Scientist: The target is a catalase-related immune-responsive protein from Pseudomonadota: MWQQPGDLFRKMNAAQTQALFDNTARQVGQASKHIQERHVANCSKADPAYGKGVAEALARFAAGKL

The starting antibody Fv is: VH: EVQLVESGGGLVKPGGSLKLSCAASGFTFSDYSMSWVRQTPEKRLELVAHISYLYDMIYYPDTVKGRFTISRDNAKNTLYLQMSSLKSEDTAMYYCTREDKETYTFAYWGQGTTLTVSS VL: DIVMTQSHKFMSTSVGDRVSITCKASQDIEDDLAWYQQRPGQSPKLLIYSASSRHTGVPDRFTGSGSGTDFTFTISSVQAEDLAVYYCQQDDDYPDTFGGGTKLEIK

The predicted pose of the binder on its target:
Amino acid sequence: MWQQPGDLFRKMNAAQTQALFDNTARQVGQASKHIQERHVANCSKADPAYGKGVAEALARFAAGKL
Amino acid sequence: EVQLVESGGGLVKPGGSLKLSCAASGFTFSDYSMSWVRQTPEKRLELVAHISYLYDMIYYPDTVKGRFTISRDNAKNTLYLQMSSLKSEDTAMYYCTREDKETYTFAYWGQGTTLTVSS
Amino acid sequence: DIVMTQSHKFMSTSVGDRVSITCKASQDIEDDLAWYQQRPGQSPKLLIYSASSRHTGVPDRFTGSGSGTDFTFTISSVQAEDLAVYYCQQDDDYPDTFGGGTKLEIK
């Protein structure tokens, strides 16, 4: 499962990856800290850049910048 | 053996600032999520800050958001809590905790350090 | 915030008795519940995680049960060293919240 999301992620252009990060943060950013951390960990297993991008978008969501 | 030792507590006037430290040993510090949990004089336990091992993701409850800052220095194996705009309701014993990787619980606690906010 | 309610602030018991402490969550938290013991002058100590699993080194007289909203912590045969305050804590939804505590007094 994680390998397939990583393959799709790596085919995305910069605009697609930014939209993925921001949309993921809007969906997950209202959830508990445990759920957010678990989701970021799963994204990181698929690709480290995916995990990092989602984590940074969650920080922007928490700051009200999404 | 896992050890967590808090320091930096004291007496502060309302509106003041104070920085707590937690010296960690007995584990690879950077691999673990860490939290600050406080116990009020009424003996209530409250999570006040959390920092994840994963990209240092940080969480605060609304009661301290904007006033407290958690940070860690992985080179010094030290967790910090910078507190500002202190209020009397911040008076408590402050514990450093380490999250268990498999259970996500507060499995390890320090001895605590006391903050008193009083005129 | 999920409110965790321990209905009894105090309970009195004797060595050898069975005692049960309850905890209710304001919403379904599945089995995302832990129990902590705090002896006088000490920091809290994890006893039970995931509602029913004992943490390493915890004696088998300490058990936990329940799921959803209703949870029970039981000491099957109370010993003198069990004088402490017992807290439940949920980790299902942020912020993690604790019950108000139940102080167990030994006659």

Where do they meet?

Colleague: At a mostly helical site spanning target Gln30 to Ala63. Numbering is sequential along each chain, and residues without a heavy-chain or light-chain label are the target's. All structures and outcomes here are computed predictions, not measurements.

Scientist: What do heavy-chain Y55W and light-chain D91S do?

Colleague: The tyrosine lies against Val40, Gly51, Lys52 and Ala55, hydrogen-bonding to Ser44 and the Pro48 backbone; the aspartate touches His34. The pair ranks better and becomes the working design. Tryptophan keeps the Ser44 bond and serine makes a backbone hydrogen bond with His34, although light-chain Asp96 loses its Lys33 salt bridge. Either substitution could be responsible.

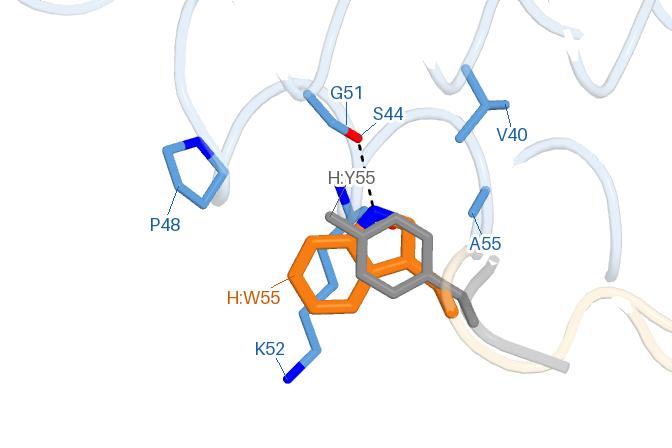
Heavy-chain Y55W near Ser44, Pro48 and Lys52, with the old side chain gray, the new orange and target residues blue. Throughout, dashed lines are the polar contacts of just the one model drawn; the text follows the consensus of the predictions, so the two can differ.

Scientist: And heavy-chain E99D and Y104F with light-chain Y94F?

Colleague: The glutamate pairs with Lys33 near Glu37; the tyrosines touch His34 and Lys33, respectively. The set is predicted to be tolerated, but isn't kept. Both rings hold their contacts while aspartate disengages, perhaps shedding attraction and repulsion together.

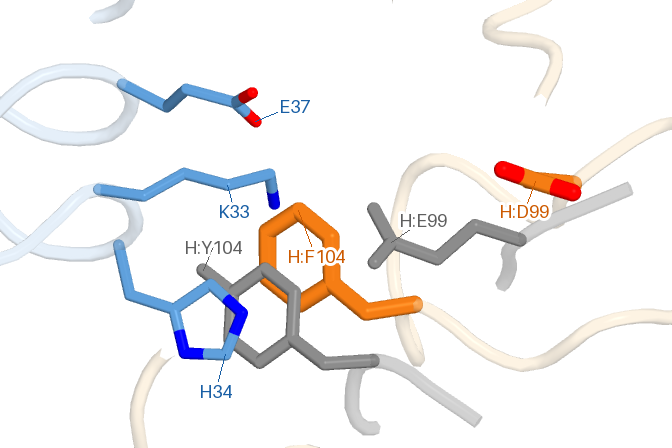
Heavy-chain Y104F and E99D near Lys33, His34 and Glu37.

Scientist: What about heavy-chain L54K, E99T and Y104N with light-chain D93Q?

Colleague: In order, the originals meet Glu37 and Ala41, Lys33, His34 and, faintly, Ser32. This round ranks far worse, with no reliable pose. Losing packing and a salt bridge together may explain it.

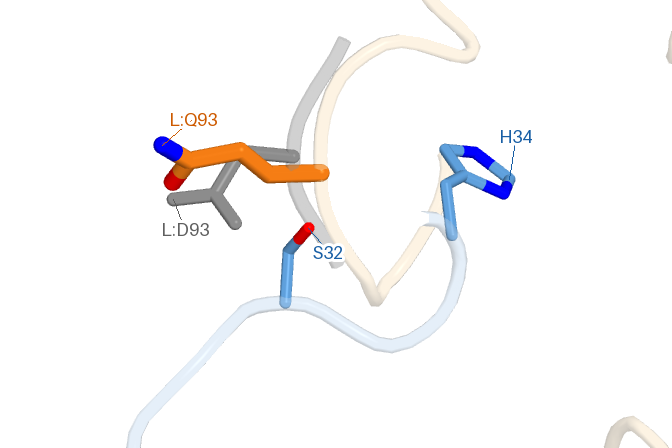
Light-chain D93Q near Ser32 and His34, overlaid on the earlier pose.

Scientist: How do light-chain D32Q, D92H and D93S fare?

Colleague: These aspartates at most graze Ser32 and His34. The substitutions are expected to help and are kept. The pose shifts: histidine rests on Ser32 and bonds backbone to backbone with Lys33, while heavy-chain Tyr104 gains a Glu37 hydrogen bond and heavy-chain His50 loses one. Removing unpaired charges may ease the approach.

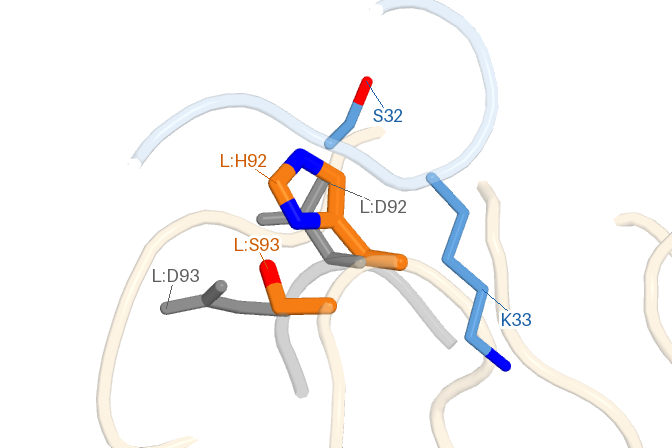
Light-chain D92H and D93S near Ser32 and Lys33, with the old binder on the new pose.

Scientist: Then heavy-chain W55F and Y104F with light-chain Q32E and H92Y?

Colleague: The heavy-chain rings hydrogen-bond to Ser44 and Glu37; glutamine grazes His34 and histidine covers Ser32. This ranks worse. Glutamate gains a His34 bond, but the phenylalanines cannot make their predecessors' hydrogen bonds, a plausible cost.

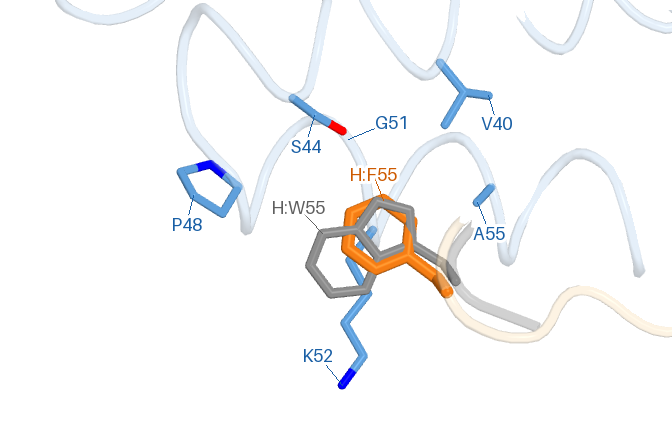
Heavy-chain W55F near Val40, Ser44 and Lys52.

Scientist: What of heavy-chain I58E and Y104R?

Colleague: Isoleucine brushes Ala59, and tyrosine spans Lys33, His34 and Glu37. The pair is predicted to be advantageous and carries forward. Arginine packs only against His34, while heavy-chain Met57 gains Glu56 and Ala59. These contacts don't clearly explain the gain.

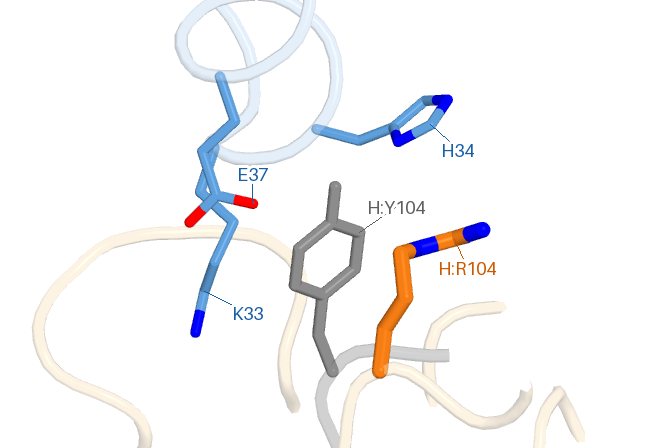
Heavy-chain Y104R near Lys33, His34 and Glu37.

Scientist: And heavy-chain S52L and Y59E with light-chain Y94F?

Colleague: Serine grazes Glu37, the heavy-chain tyrosine covers Ala59 and Ala62, and the light-chain one meets Lys33 and Glu37. This is expected to hurt badly, and no dependable pose emerges. Glutamate probably suits the nonpolar alanines poorly, though its effect isn't isolated.

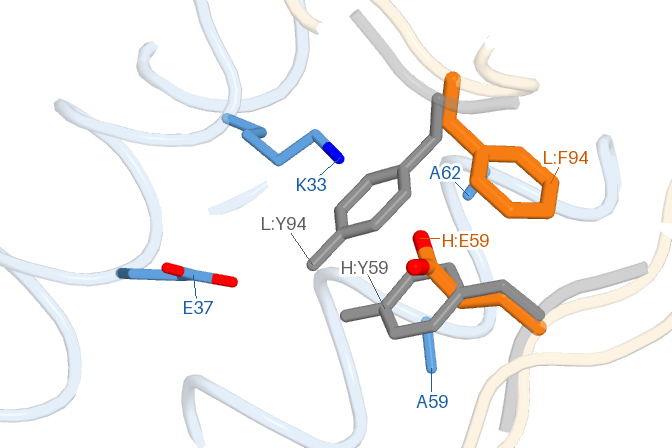
Heavy-chain Y59E and light-chain Y94F near Lys33, Glu37, Ala59 and Ala62, overlaid on the earlier pose.

Scientist: How about heavy-chain L54F and light-chain S93T?

Colleague: Leucine touches Glu37, Val40 and Ala41; serine brushes Lys33. The pair ranks worse. The larger side chains make the same contacts, leaving the cause unclear.

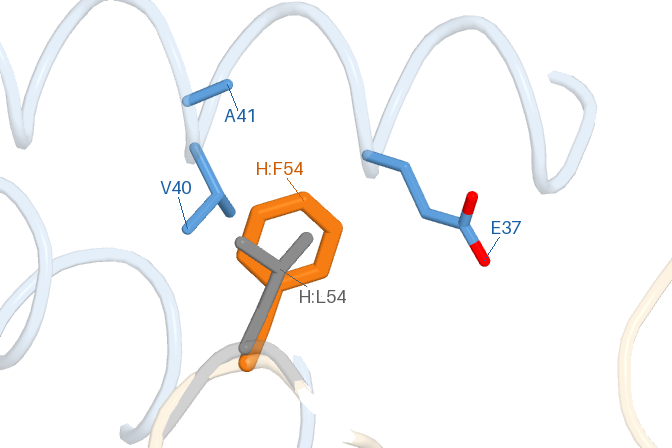
Heavy-chain L54F near Glu37, Val40 and Ala41.

Scientist: What happens with heavy-chain W55Y, M57V and R104F plus light-chain Y94F?

Colleague: Tryptophan bonds to Ser44, methionine covers Ala55, Glu56 and Ala59, arginine touches His34, and tyrosine meets Lys33 and Glu37. This ranks better and becomes the working design. Heavy-chain Tyr55 regains the Pro48 backbone bond and heavy-chain Phe104 spans Lys33, His34 and Glu37, perhaps outweighing the light chain's lost Glu37 bond.

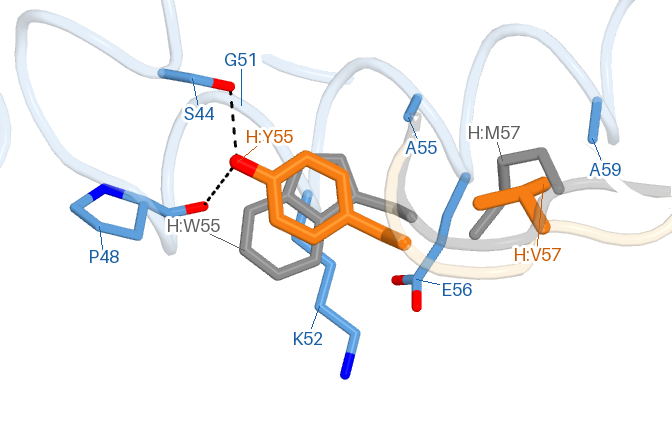
Heavy-chain W55Y and M57V near Ser44, Pro48, Ala55 and Glu56.

Scientist: And heavy-chain F104Y with light-chain Q32D and S91D?

Colleague: Phenylalanine has that broad contact, glutamine hydrogen-bonds to His34, and serine grazes Lys33. These reversions are predicted to be very damaging. The ring leaves Lys33 and glutamine's bond disappears, though light-chain Asp91 makes a backbone bond with His34. The added acids may be costly to bury.

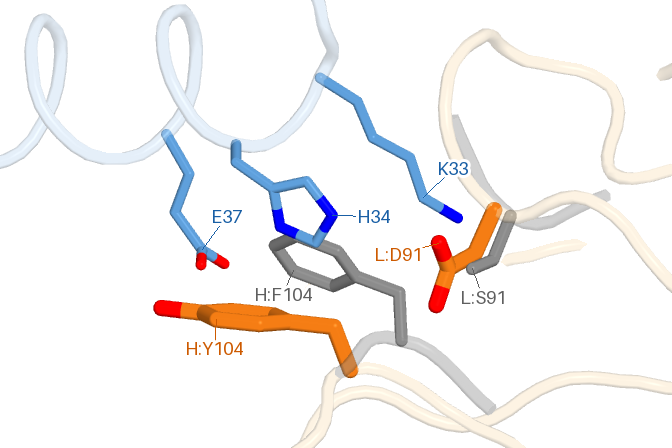
Heavy-chain F104Y and light-chain S91D near Lys33, His34 and Glu37.

Scientist: What about heavy-chain E58Q and light-chain F94Y?

Colleague: Glutamate skims Ala59, and phenylalanine skims Lys33 and Ala62. The pair ranks about the same and isn't adopted. Tyrosine settles against Lys33, but heavy-chain Lys65 loses its bond to the Ala63 backbone, possibly an even trade.

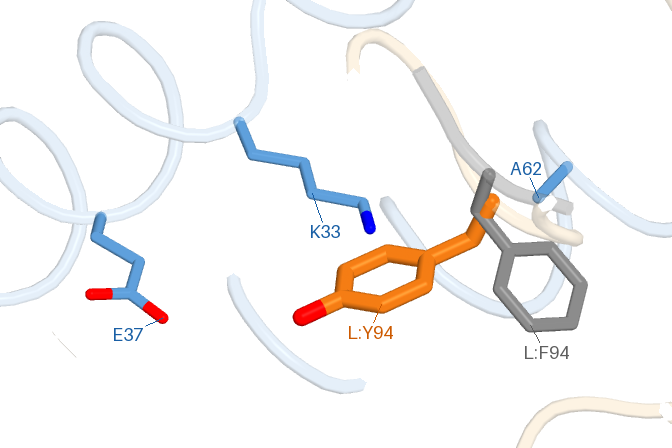
Light-chain F94Y near Lys33, Glu37 and Ala62.

Scientist: And heavy-chain Y53K with E58Q?

Colleague: The originals lightly touch Glu37 and Ala59, respectively. This is predicted to be tolerated without gain, so the working design stands. Lysine forms a Glu37 salt bridge, perhaps offset by losing heavy-chain Leu54's packing and the Ala63 bond.

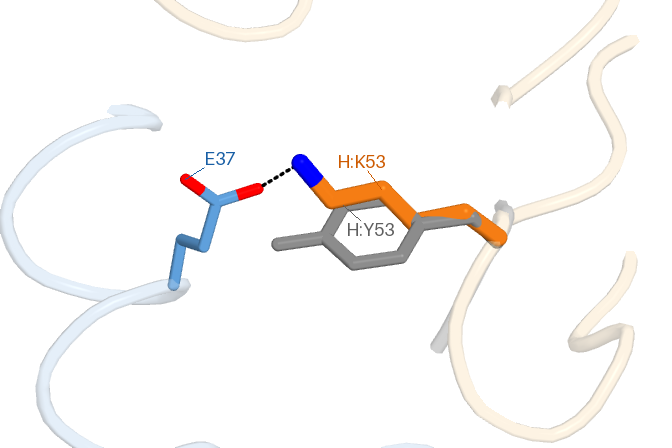
Heavy-chain Y53K near Glu37.

Scientist: How do heavy-chain Y53T and V57H fare with light-chain S91D?

Colleague: Tyrosine grazes Glu37, valine sits on Ala55 and Glu56, and serine brushes Lys33. They rank far worse. The pose shifts, with histidine on Leu58 and Ala59 and heavy-chain Tyr59 off its alanines. Histidine's shape or the returning acid could be responsible.

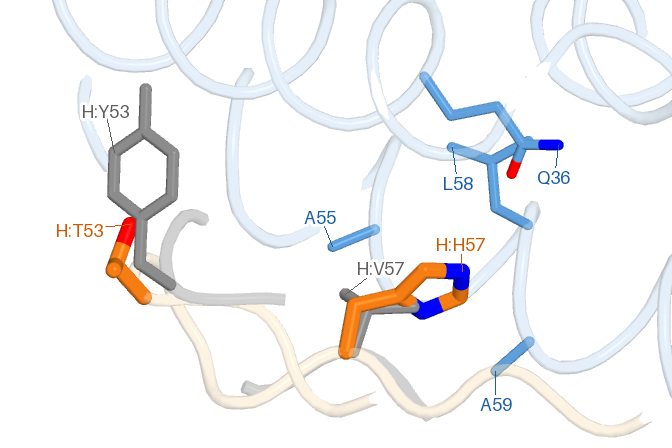
Heavy-chain V57H and Y53T near Ala55, Leu58 and Ala59, with the old binder on the new pose.

Scientist: Then heavy-chain L54H, Y55E, V57W and F104H?

Colleague: The originals pack across the site from Lys33 to Glu56, with tyrosine bonding to Ser44 and Pro48. Replacing them is expected to hurt greatly. The pose becomes uncertain, probably because so much fitted surface changes at once.

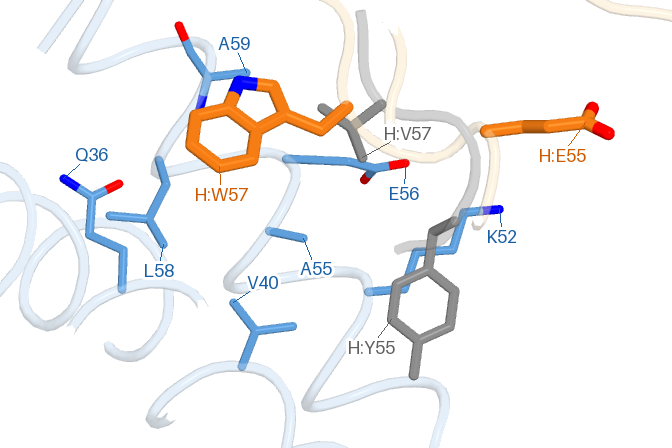
Heavy-chain V57W and Y55E near Val40, Lys52 and Ala55, overlaid on the earlier pose.

Scientist: What of heavy-chain Y55D with light-chain S91E and D96E?

Colleague: Tyrosine holds Ser44 and Pro48, serine skims Lys33, and aspartate again pairs with that lysine. This ranks far worse, without a trustworthy pose. Losing the ring and adding negative charge are both plausible causes.

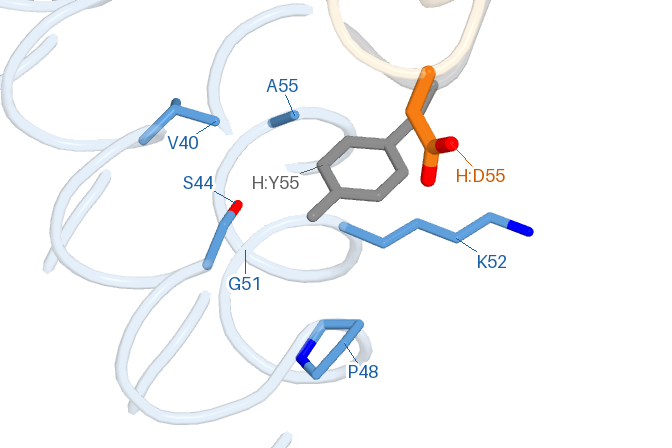
Heavy-chain Y55D near Ser44, Pro48 and Lys52, overlaid on the earlier pose.

Scientist: And heavy-chain S52T and Y53K with light-chain F94Y?

Colleague: Serine has no stable contact, tyrosine grazes Glu37, and phenylalanine brushes Lys33 and Ala62. The set is expected to help and is kept. Lysine pairs with Glu37, the new tyrosine packs against Lys33, and light-chain Ser91 gains a backbone bond there; threonine stays clear of the target. Both contacting substitutions appeared without gain alongside heavy-chain E58Q, so the combination may matter.

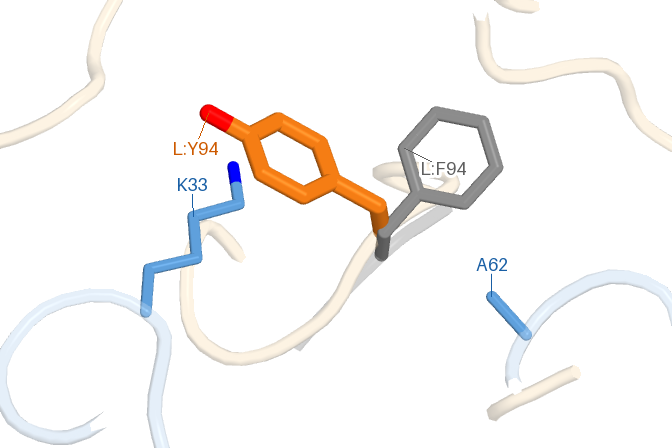
Light-chain F94Y near Lys33 and Ala62.

Scientist: How about heavy-chain L54A and F104V with light-chain S93R and Y94N?

Colleague: Leucine and serine make only glancing contacts; both rings press on Lys33, with phenylalanine also covering His34 and Glu37. This is predicted to be severely damaging. In a shifted pose, arginine reaches Gln30, but alanine and valine lose contact and the Glu37 salt bridge breaks. The smaller side chains probably leave the interface underpacked.

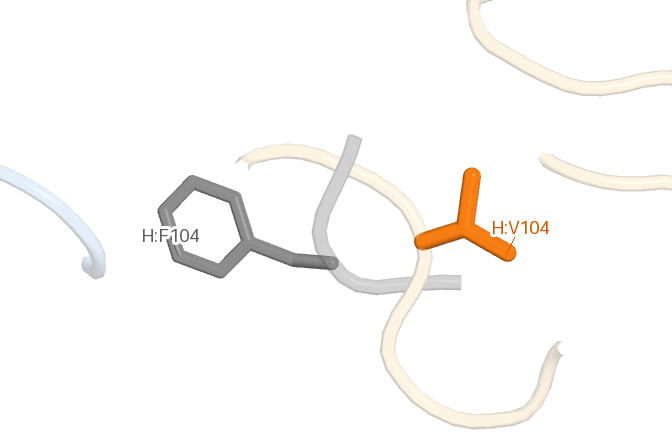
Heavy-chain F104V, with the old binder on the new pose.

Scientist: What do heavy-chain Y55R and V57A do?

Colleague: Tyrosine lies on Val40, Gly51 and Lys52 and bonds to Ser44 and Pro48; valine covers Ala55 and Glu56. The pair ranks far worse. Arginine finds no lasting partner, alanine scarcely reaches the target, and the Glu37 salt bridge goes. Lost packing likely loosens the loop's seating.

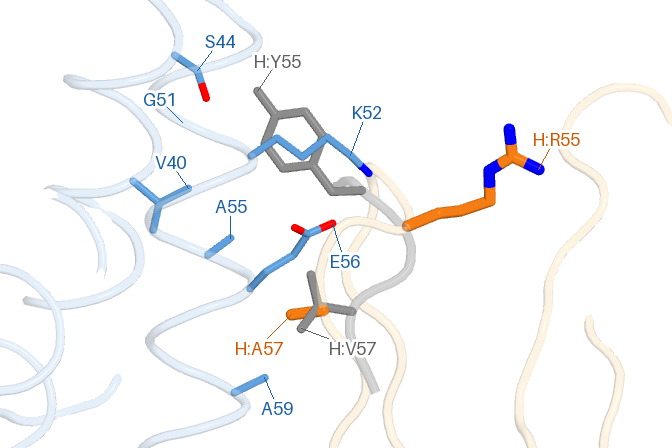
Heavy-chain Y55R and V57A near Val40, Ser44, Ala55 and Glu56.

Scientist: Which design is best overall?

Colleague: The working design from round sixteen, which ranks far better than the start and has a confidently predicted interface. It carries heavy-chain S52T, Y53K, M57V, I58E and Y104F, with light-chain D32Q, D91S, D92H and D93S.

Its sequence is: VH: EVQLVESGGGLVKPGGSLKLSCAASGFTFSDYSMSWVRQTPEKRLELVAHITKLYDVEYYPDTVKGRFTISRDNAKNTLYLQMSSLKSEDTAMYYCTREDKETFTFAYWGQGTTLTVSS VL: DIVMTQSHKFMSTSVGDRVSITCKASQDIEDQLAWYQQRPGQSPKLLIYSASSRHTGVPDRFTGSGSGTDFTFTISSVQAEDLAVYYCQQSHSYPDTFGGGTKLEIK

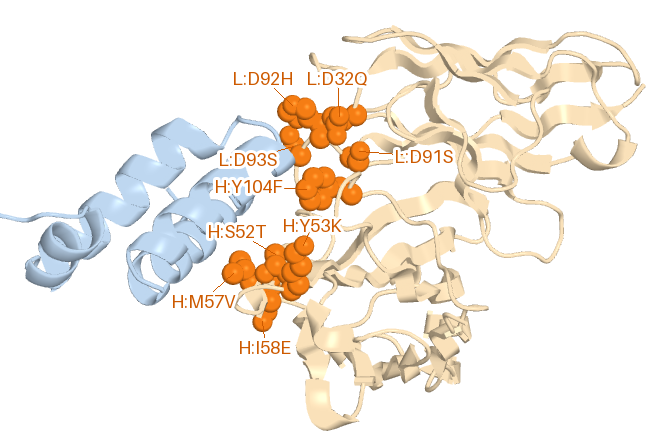
The whole final complex, with the target pale blue, the binder pale orange and side chains that differ from the start as orange spheres.

Scientist: So what does this target want from a binder?

Colleague: The predictions favor aromatic packing supported by well-placed charges. Heavy-chain position 55 suits a ring that can hydrogen-bond to Ser44, with tyrosine also reaching the Pro48 backbone. Heavy-chain Val57 and Tyr59 supply nonpolar surface along the helix from Ala55 to Ala62. Heavy-chain position 104 suits a large side chain against His34, such as phenylalanine, though arginine also appears in an improved design.

Target Lys33 takes salt bridges from heavy-chain Glu99 and light-chain Asp96, packing from light-chain Tyr94, and backbone bonds from light-chain Ser91 and His92. Target Glu37 pairs with heavy-chain Lys53.

Because the substitutions come in groups, individual preferences remain inferences. Still, the predictions favor keeping acids out of light-chain positions 32 and 91 to 93, avoiding charge at heavy-chain 55 and 59, retaining heavy-chain Leu54, and not shrinking heavy-chain 104.